# Editing a nanobody against a Rotaria DUF4476 protein

The nanobody covers a largely helical surface on a DUF4476 domain-containing protein from Rotaria. Acidic and other polar side chains surround small hydrophobic patches, and loops form the rim. The structures and binding outcomes described here are all computer predictions, not measurements.

Target sequence, possibly a single domain of the protein: MNSMAFDSLVDSVNETGFSNDRVDIIKTTISAAGIVSPSQVAQLLDLIQFSDGKLEVAKWAFDYIHYYDRALYPSVVGKALPFSDAKAELNEHIRRY

Starting nanobody (VHH): QVQLVESGGGLVQPGGSLRLSCAASGFTFDIPFMGWYRQAPGKQRELVARFTSSGVTYYADSVKGRFTISGDNAKNTVYLQMNSLKPEDTAVYYCNALEKPDDIDGPFTKYWGQGTQVTVSS

Predicted structure:
């Protein structure tokens, strides 16, 4: 996602109070952009209040990562997941690809 | 009272270096994001670098490999080491921070510093 579009997304997420609404805005905007980087996903996870919302976005957004960037996804995005079981679930999700 | 205090701007020749600092004080809650934006005359403000409470770093493509953000979350301070400076880096650089709300379901508050001028000219 280009940096200006990403900054606008961050602003929209920050202005939204509820975690589910933040997840919805993130998904809608990434889907419309068609592509996102591992670093951009990791930053967005830090704006989600609950670990289940973080993991939901982490798993879902993998489809929008450019093929050549996918190897970086577990290490970059995993930093923003708070628990080892969430990291393990993300890794299992990625392994199926 | 929340304050973001920038320092380290100035005039430098192309190829030179500067180090910006931003000290944050007066925050009550967690600060998930701290970082640097810049705005050149006639251009939109753009994100340069970000440091998150999880230790994630981010850089704009235009500064990757030349700029390094670092921080100390315990001190609420971030630094921007700017190397190999180019005339295109000329801008006002703003420190930015996000603060989480008291209520878990609330908007995050943005804070901006006053900005520091960086000029790259021979």
């Amino acid at each position: 996602m280009n940096s200006m579009a990403f900054d606008s997304l961050v602003d929209s997420v920050n202005e939204t109070g509820f975690s589910n609404d933040r997840v919805d805005i993130i998904k809608t905007t990434i889907s419309a952009a068609g592509i996102v980087s591992p670093s951009q996903v990791a930053q967005l996870l830090d704006l989600i209040q609950f670990s289940d919302g973080k993991l939901e976005v982490a798993k879902w957004a993998f489809d929008y990562i450019h093929y050549y960037d996918r190897a970086l996804y577990p290490s970059v995005v995993g930093k923003a997941l708070p628990f080892s079981d969430a990291k393990a679930e993300l890794n299992e999700h990625i392994r199926r690809y | 009272q929340v304050q973001l205090v920038e320092s380290g701007g100035g005039l430098v020749q192309p190829g030179g270096s500067l180090r910006l600092s931003c000290a944050a004080s007066g925050f009550t809650f967690d600060i998930p994001f701290m970082g640097w934006y810049r705005q050149a005359p006639g251009k939109q403000r753009e994100l340069v670098a970000r440091f998150t409470s999880s230790g994630v770093t981010y850089y704009a493509d235009s500064v990757k490999g030349r700029f390094t953000i670092s921080g100390d979350n315990a001190k609420n301070t971030v630094y921007l080491q700017m190397n190999s400076l180019k005339p295109e880096d000329t801008a006002v650089y703003y420190c930015n921070a996000l603060e989480k709300p008291d209520d878990i379901d609330g908007p995050f508050t943005k804070y901006w510093g006053q900005g520091t001028q960086v000029t790259v000219s021979s």

Numbering is sequential along each chain and follows no antibody scheme. At the start, the binder's CDR1 and CDR2 lie around target Gln43 and Asp46, while CDR3 reaches target Asn14 and the rim loops. Each candidate is made from, and compared with, the best design so far, called the parent.

## Pro107His

Pro107His, in CDR3, ranks worse than the parent. The proline packs against target Glu15, whereas the histidine candidate has no reliable pose from which to read contacts. Proline restricts the backbone, so its removal may loosen the loop.

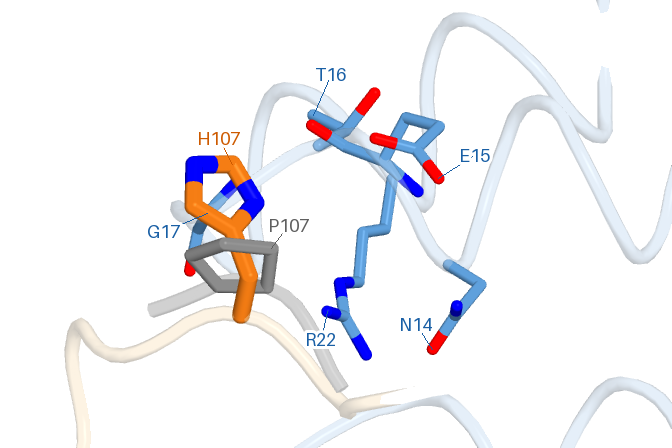
Pro107His near target Asn14, Glu15 and Arg22, with the old side chain in gray, the new one in orange and target residues in blue. In every panel, a dashed line is a polar contact in that particular model; some don't hold up in repeat predictions, and the text doesn't count them.

## Phe33Trp

Predicted affinity is much higher with Phe33Trp, in CDR1. Phenylalanine rests on target Gln43 and Leu47. Tryptophan keeps both, extends to target Val10 and Asp46, and hydrogen-bonds to that aspartate. Its larger ring probably fills the patch better while offering an NH donor that phenylalanine lacks.

Binder Thr52 and Ser54 give up their own hydrogen bonds to target Asp46, and Ser54 now lies against target Lys79. This candidate becomes the parent.

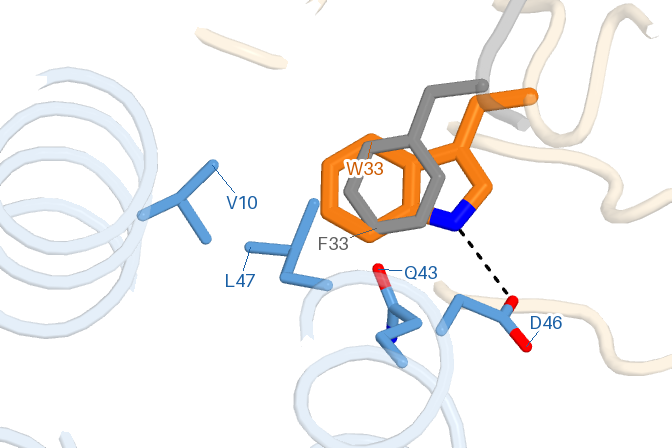
Phe33Trp with target Val10, Gln43, Asp46 and Leu47.

## Tyr58Leu

Tyr58Leu, in CDR2, is predicted to diminish binding sharply. Tyrosine packs against target Gln40 and Gln43, and leucine does too, adding target Phe6. Elsewhere, binder Ser54 loses target Lys79 and binder Asp105 loses target Phe18. A branched, purely hydrophobic side chain may sit poorly among these glutamines despite the added contact.

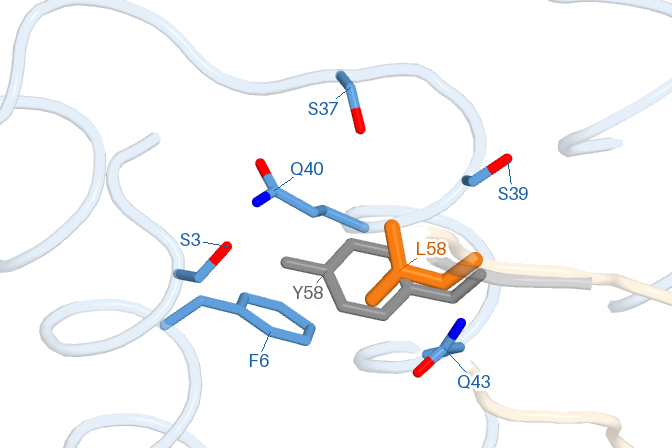
Tyr58Leu with target Phe6, Gln40, Gln43 and nearby serines.

## Tyr58Phe

Tyr58Phe scores below the parent. Without the hydroxyl, the ring stays on target Gln43 but no longer contacts target Gln40. This suggests that tyrosine's polar tip helps it settle here. The parent keeps Tyr58.

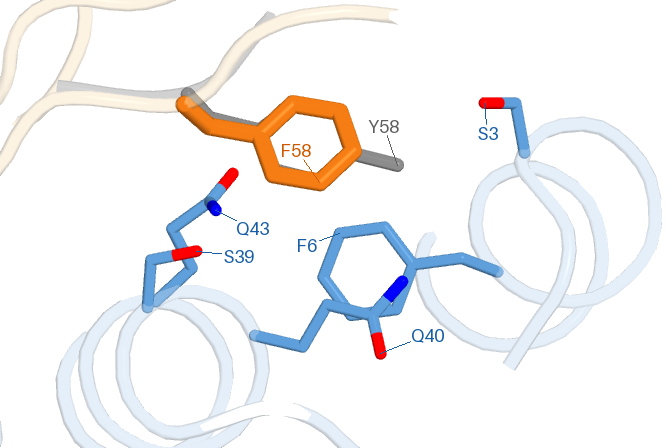
Tyr58Phe beside target Ser39, Gln40 and Gln43.

## Val56Asp

In CDR2, Val56Asp is predicted to be very harmful. Valine nestles against target Ser39, Ala42 and Lys79, but with aspartate the model finds no dependable binding arrangement. Although a lysine is nearby, the cost of stripping water from a carboxylate probably outweighs any attraction.

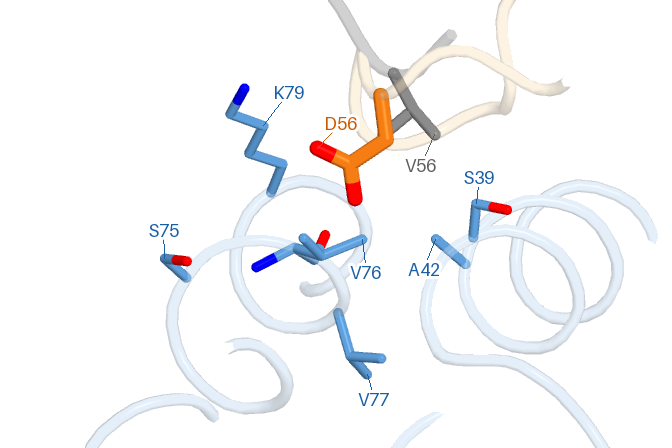
Val56Asp laid onto the parent's pose, near target Ser39, Ala42, Val76 and Lys79.

## Arg50Tyr

Arg50Tyr, also in CDR2, ranks far worse. Arginine forms a salt bridge with target Asp7 and a hydrogen bond to target Gln43; the tyrosine candidate's placement is uncertain. A neutral, rigid ring is unlikely to replace a long, positively charged side chain that serves both partners.

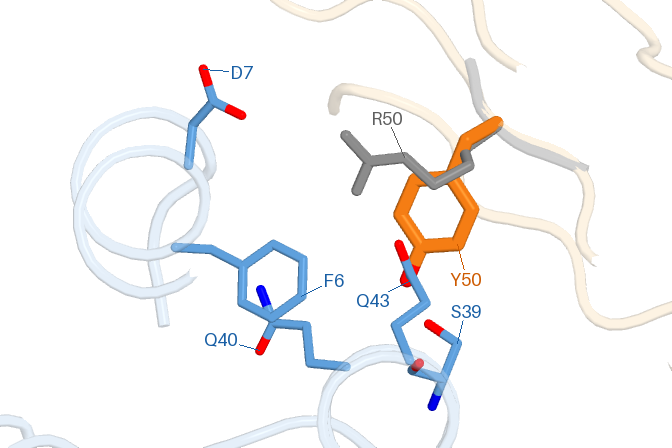
Arg50Tyr overlaid on the parent's pose, near target Phe6, Asp7 and Gln43.

## Thr52Asn

With Thr52Asn in CDR2, predicted affinity is much lower. Threonine only grazes target Gln43 and Asp46, yet asparagine leaves the complex without a trustworthy pose. Such light contacts do not explain the loss. Threonine's compact, branched shape may support the loop or suit a tight space.

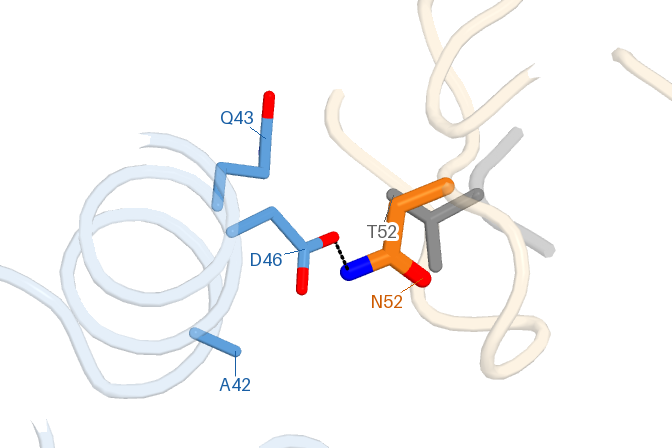
Thr52Asn near target Ala42, Gln43 and Asp46.

## Val56Leu

Val56Leu scores far below the parent. Valine's packing on target Ser39, Ala42 and Lys79 gives way to glancing contacts with target Ala42, Val76 and Lys79. CDR3 contacts also rearrange, and binder Phe108 loses its backbone hydrogen bond to target Asn14. Taken with the aspartate result, this suggests a site that needs a side chain both nonpolar and small.

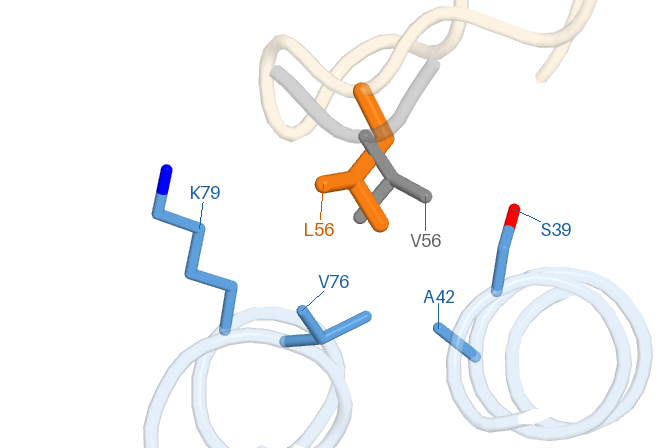
Val56Leu with target Ser39, Ala42, Val76 and Lys79.

## Tyr58Glu

Tyr58Glu is predicted to diminish binding greatly. Glutamate gains a hydrogen bond to target Ser39 but gives up tyrosine's packing on target Gln40 and Gln43. For this long, flexible side chain, the new bond apparently does not make up for the lost ring.

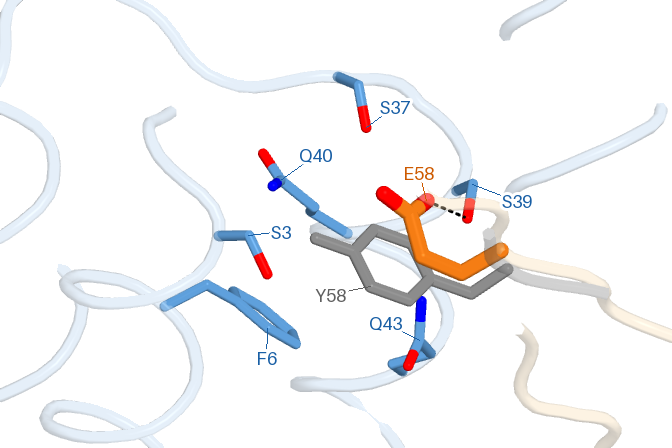
Tyr58Glu near target Ser39, Gln40 and Gln43.

## Pro32Ile

Pro32Ile, in CDR1, ranks better than the parent. Proline has no consistent contact with the target, while isoleucine brushes target Asp46 and Leu47. Binder Arg50 also gains packing against target Gln43. The new contacts are light, so the benefit may partly come from a freer backbone beside binder Trp33. The edit is carried forward in the new parent.

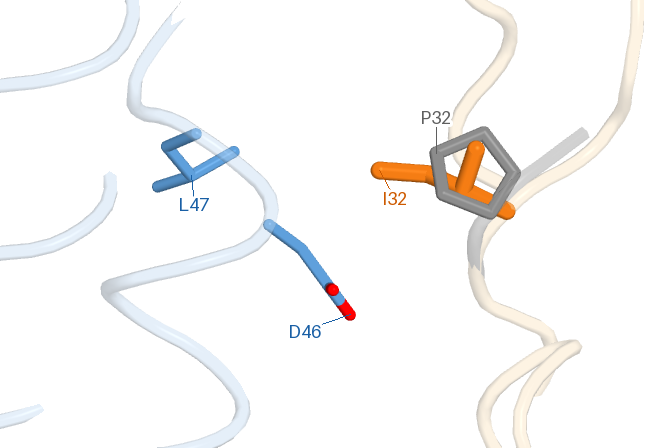
Pro32Ile beside target Asp46 and Leu47.

## Arg50Met

Predicted affinity is far lower for Arg50Met. In this parent, arginine both hydrogen-bonds to target Gln43 and packs against it; methionine yields no convincing pose. It retains a long, flexible chain but, like tyrosine, lacks the guanidinium group, which points to arginine's charge and hydrogen bonding as the useful features.

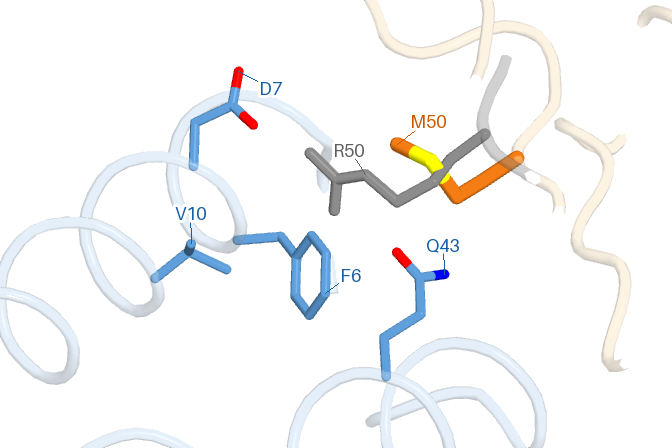
Arg50Met near target Phe6, Asp7, Val10 and Gln43.

## Thr52His

Thr52His is predicted to be strongly harmful. Threonine again makes only faint contact with target Gln43 and Asp46, and the histidine candidate cannot be placed with confidence. Like asparagine, histidine can form hydrogen bonds but is larger and shaped differently, so polarity alone seems insufficient.

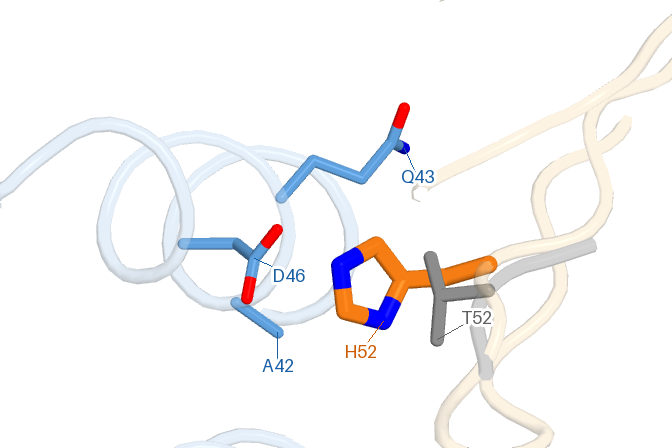
Thr52His near target Ala42, Gln43 and Asp46.

## Tyr58Asp

Tyr58Asp is predicted to boost binding. In the current parent, tyrosine hydrogen-bonds to target Ser3 and Gln40 and packs on target Phe6, Ser39, Gln40 and Gln43. Aspartate covers less surface, lying against target Ser39 and hydrogen-bonding to both it and target Gln43. Binder Asp105 gains a hydrogen bond to target Gln49, while binder Arg50 loses its packing on target Gln43.

The short side chain may hold its carboxylate where both partners can reach it, which glutamate did not achieve. That comparison is imperfect, because glutamate was tried before Pro32Ile. The aspartate candidate takes over as parent.

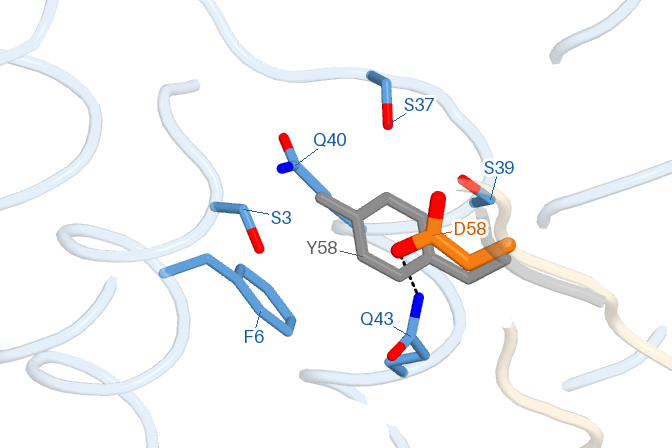
Tyr58Asp with target Ser3, Phe6, Ser39, Gln40 and Gln43.

## Asp105Pro

Asp105Pro, in CDR3, ranks much worse. Aspartate packs against target Gly17 and hydrogen-bonds to target Gln49, whereas proline merely skims them. Neighboring binder Ile104 also loses its backbone hydrogen bond to target Gln49. Proline has neither a polar side chain nor a backbone NH, and its rigidity may pull this stretch out of alignment.

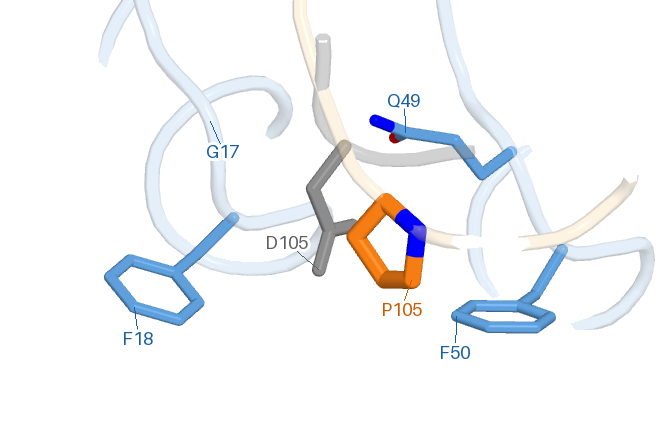
Asp105Pro near target Gly17, Phe18, Gln49 and Phe50.

## Trp33Phe

The reversion Trp33Phe scores far below the parent. Phenylalanine retains target Gln43 and Leu47 but loses target Val10 and both the packing and the hydrogen bond at target Asp46. Binder Ser54 resumes its bond to that aspartate, while binder Asp58 detaches from target Ser39. Tryptophan's predicted advantage therefore holds with Ile32 and Asp58 in place.

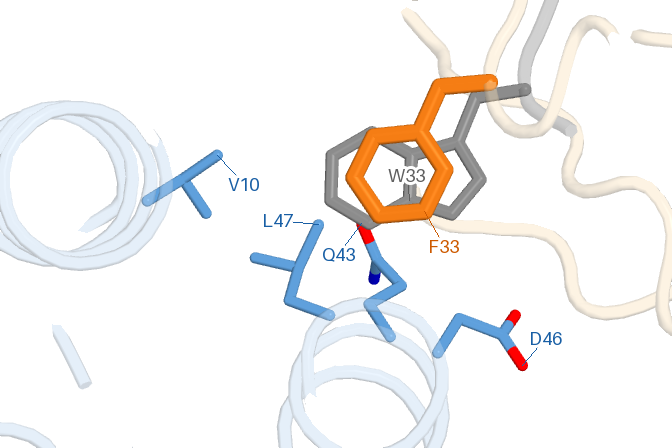
Trp33Phe with target Val10, Gln43, Asp46 and Leu47.

## Thr52Phe

Thr52Phe gives a much lower predicted affinity. Threonine's slight touch on target Gln43 and Asp46 is not replaced by any well-defined interface. Every substitution tried here is bulkier than threonine and fares badly, polar or not, which is consistent with limited room or a role in shaping CDR2.

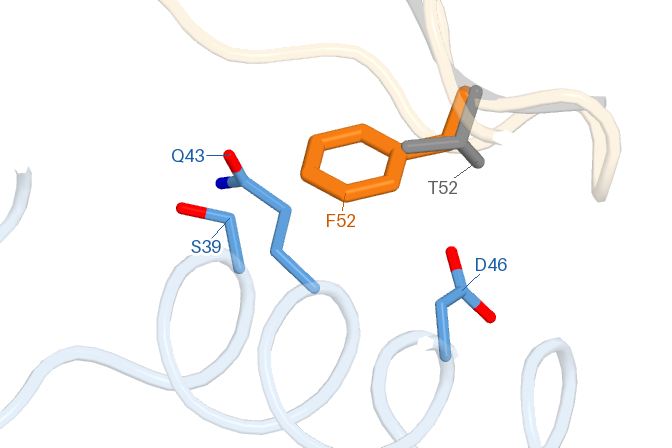
Thr52Phe placed on the parent's pose, near target Ser39, Gln43 and Asp46.

## Trp33Leu

Trp33Leu is predicted to be severely harmful. Tryptophan spans target Val10, Gln43, Asp46 and Leu47, while the leucine candidate has no credible pose. Hydrophobicity alone appears inadequate: like phenylalanine, leucine lacks both the breadth of the indole and its donor for target Asp46.

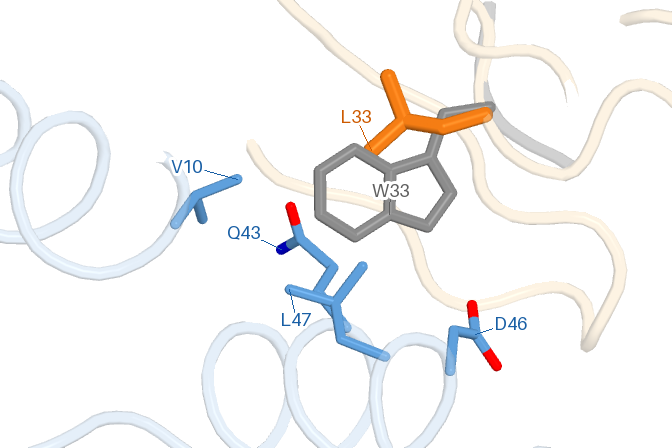
Trp33Leu laid onto the parent's pose, with target Val10, Gln43, Asp46 and Leu47.

## Asp58Gly

Asp58Gly ranks worse than the parent. Aspartate's hydrogen bonds to target Ser39 and Gln43 disappear, leaving glycine in only marginal contact. Binder Thr57 picks up a backbone hydrogen bond to target Ser39, but binder Asp105 loses its bond to target Gln49. Aspartate thus seems to contribute through its own interactions, beyond simply being smaller than tyrosine. Asp58 stays.

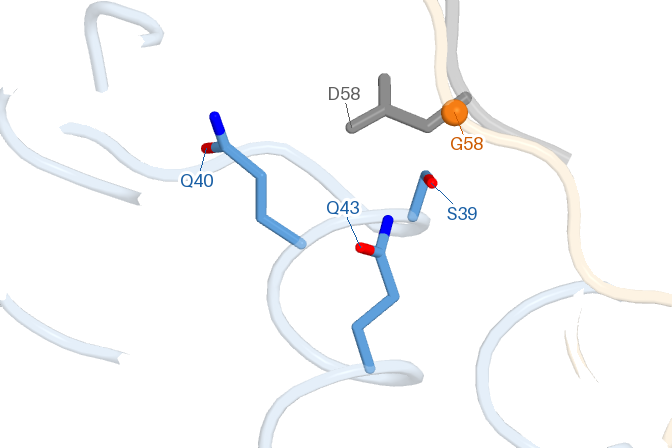
Asp58Gly near target Ser39, Gln40 and Gln43.

## The resulting design

The best design overall is Pro32Ile/Phe33Trp/Tyr58Asp. It ranks far better than the starting nanobody, and its interface is predicted with confidence.

Final sequence: QVQLVESGGGLVQPGGSLRLSCAASGFTFDIIWMGWYRQAPGKQRELVARFTSSGVTDYADSVKGRFTISGDNAKNTVYLQMNSLKPEDTAVYYCNALEKPDDIDGPFTKYWGQGTQVTVSS

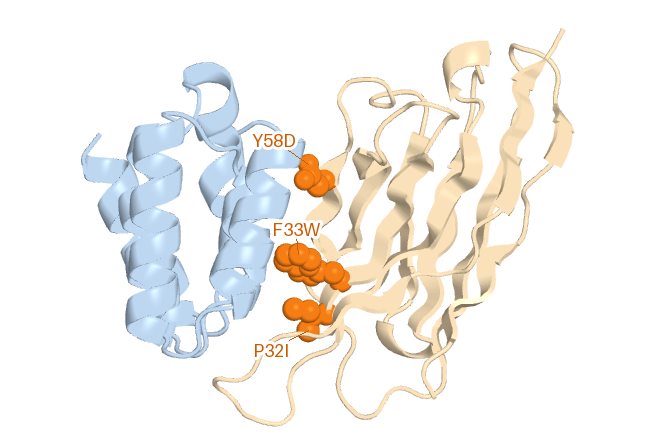
The whole final complex, with the target in pale blue, the binder in pale orange and the side chains that differ from the start as orange spheres.

## What this target wants from a binder

The predictions favor tryptophan at binder position 33, covering target Val10, Gln43 and Leu47 while hydrogen-bonding to target Asp46, with isoleucine preferred over proline at position 32. In CDR2, they favor Arg50 to engage target Asp7 and Gln43, compact Thr52, and small, nonpolar Val56 against target Ala42 and Lys79. At binder position 58, a short carboxylate reaching target Ser39 and Gln43 does best, although tyrosine outranks phenylalanine, leucine and glutamate.

In CDR3, the predictions favor keeping Asp105 for target Gln49 and Pro107 beside target Asn14. The final model also has backbone hydrogen bonds from binder Ile104, Gly106 and Phe108 to target Gln49, Arg22 and Asn14, respectively. Binder Tyr37 hydrogen-bonds to target Asp7, and binder Lys110 forms a salt bridge with target Asp11. These five binder residues were never edited, so their importance is untested.

The binder changes to avoid, on these predictions, are a smaller side chain at 33, a neutral one at 50, added bulk at 52, extra length or negative charge at 56, glycine in place of Asp58, proline at 105 and histidine at 107. Across this surface, matching shape and well-placed polar groups appear to matter more than the amount of contact alone.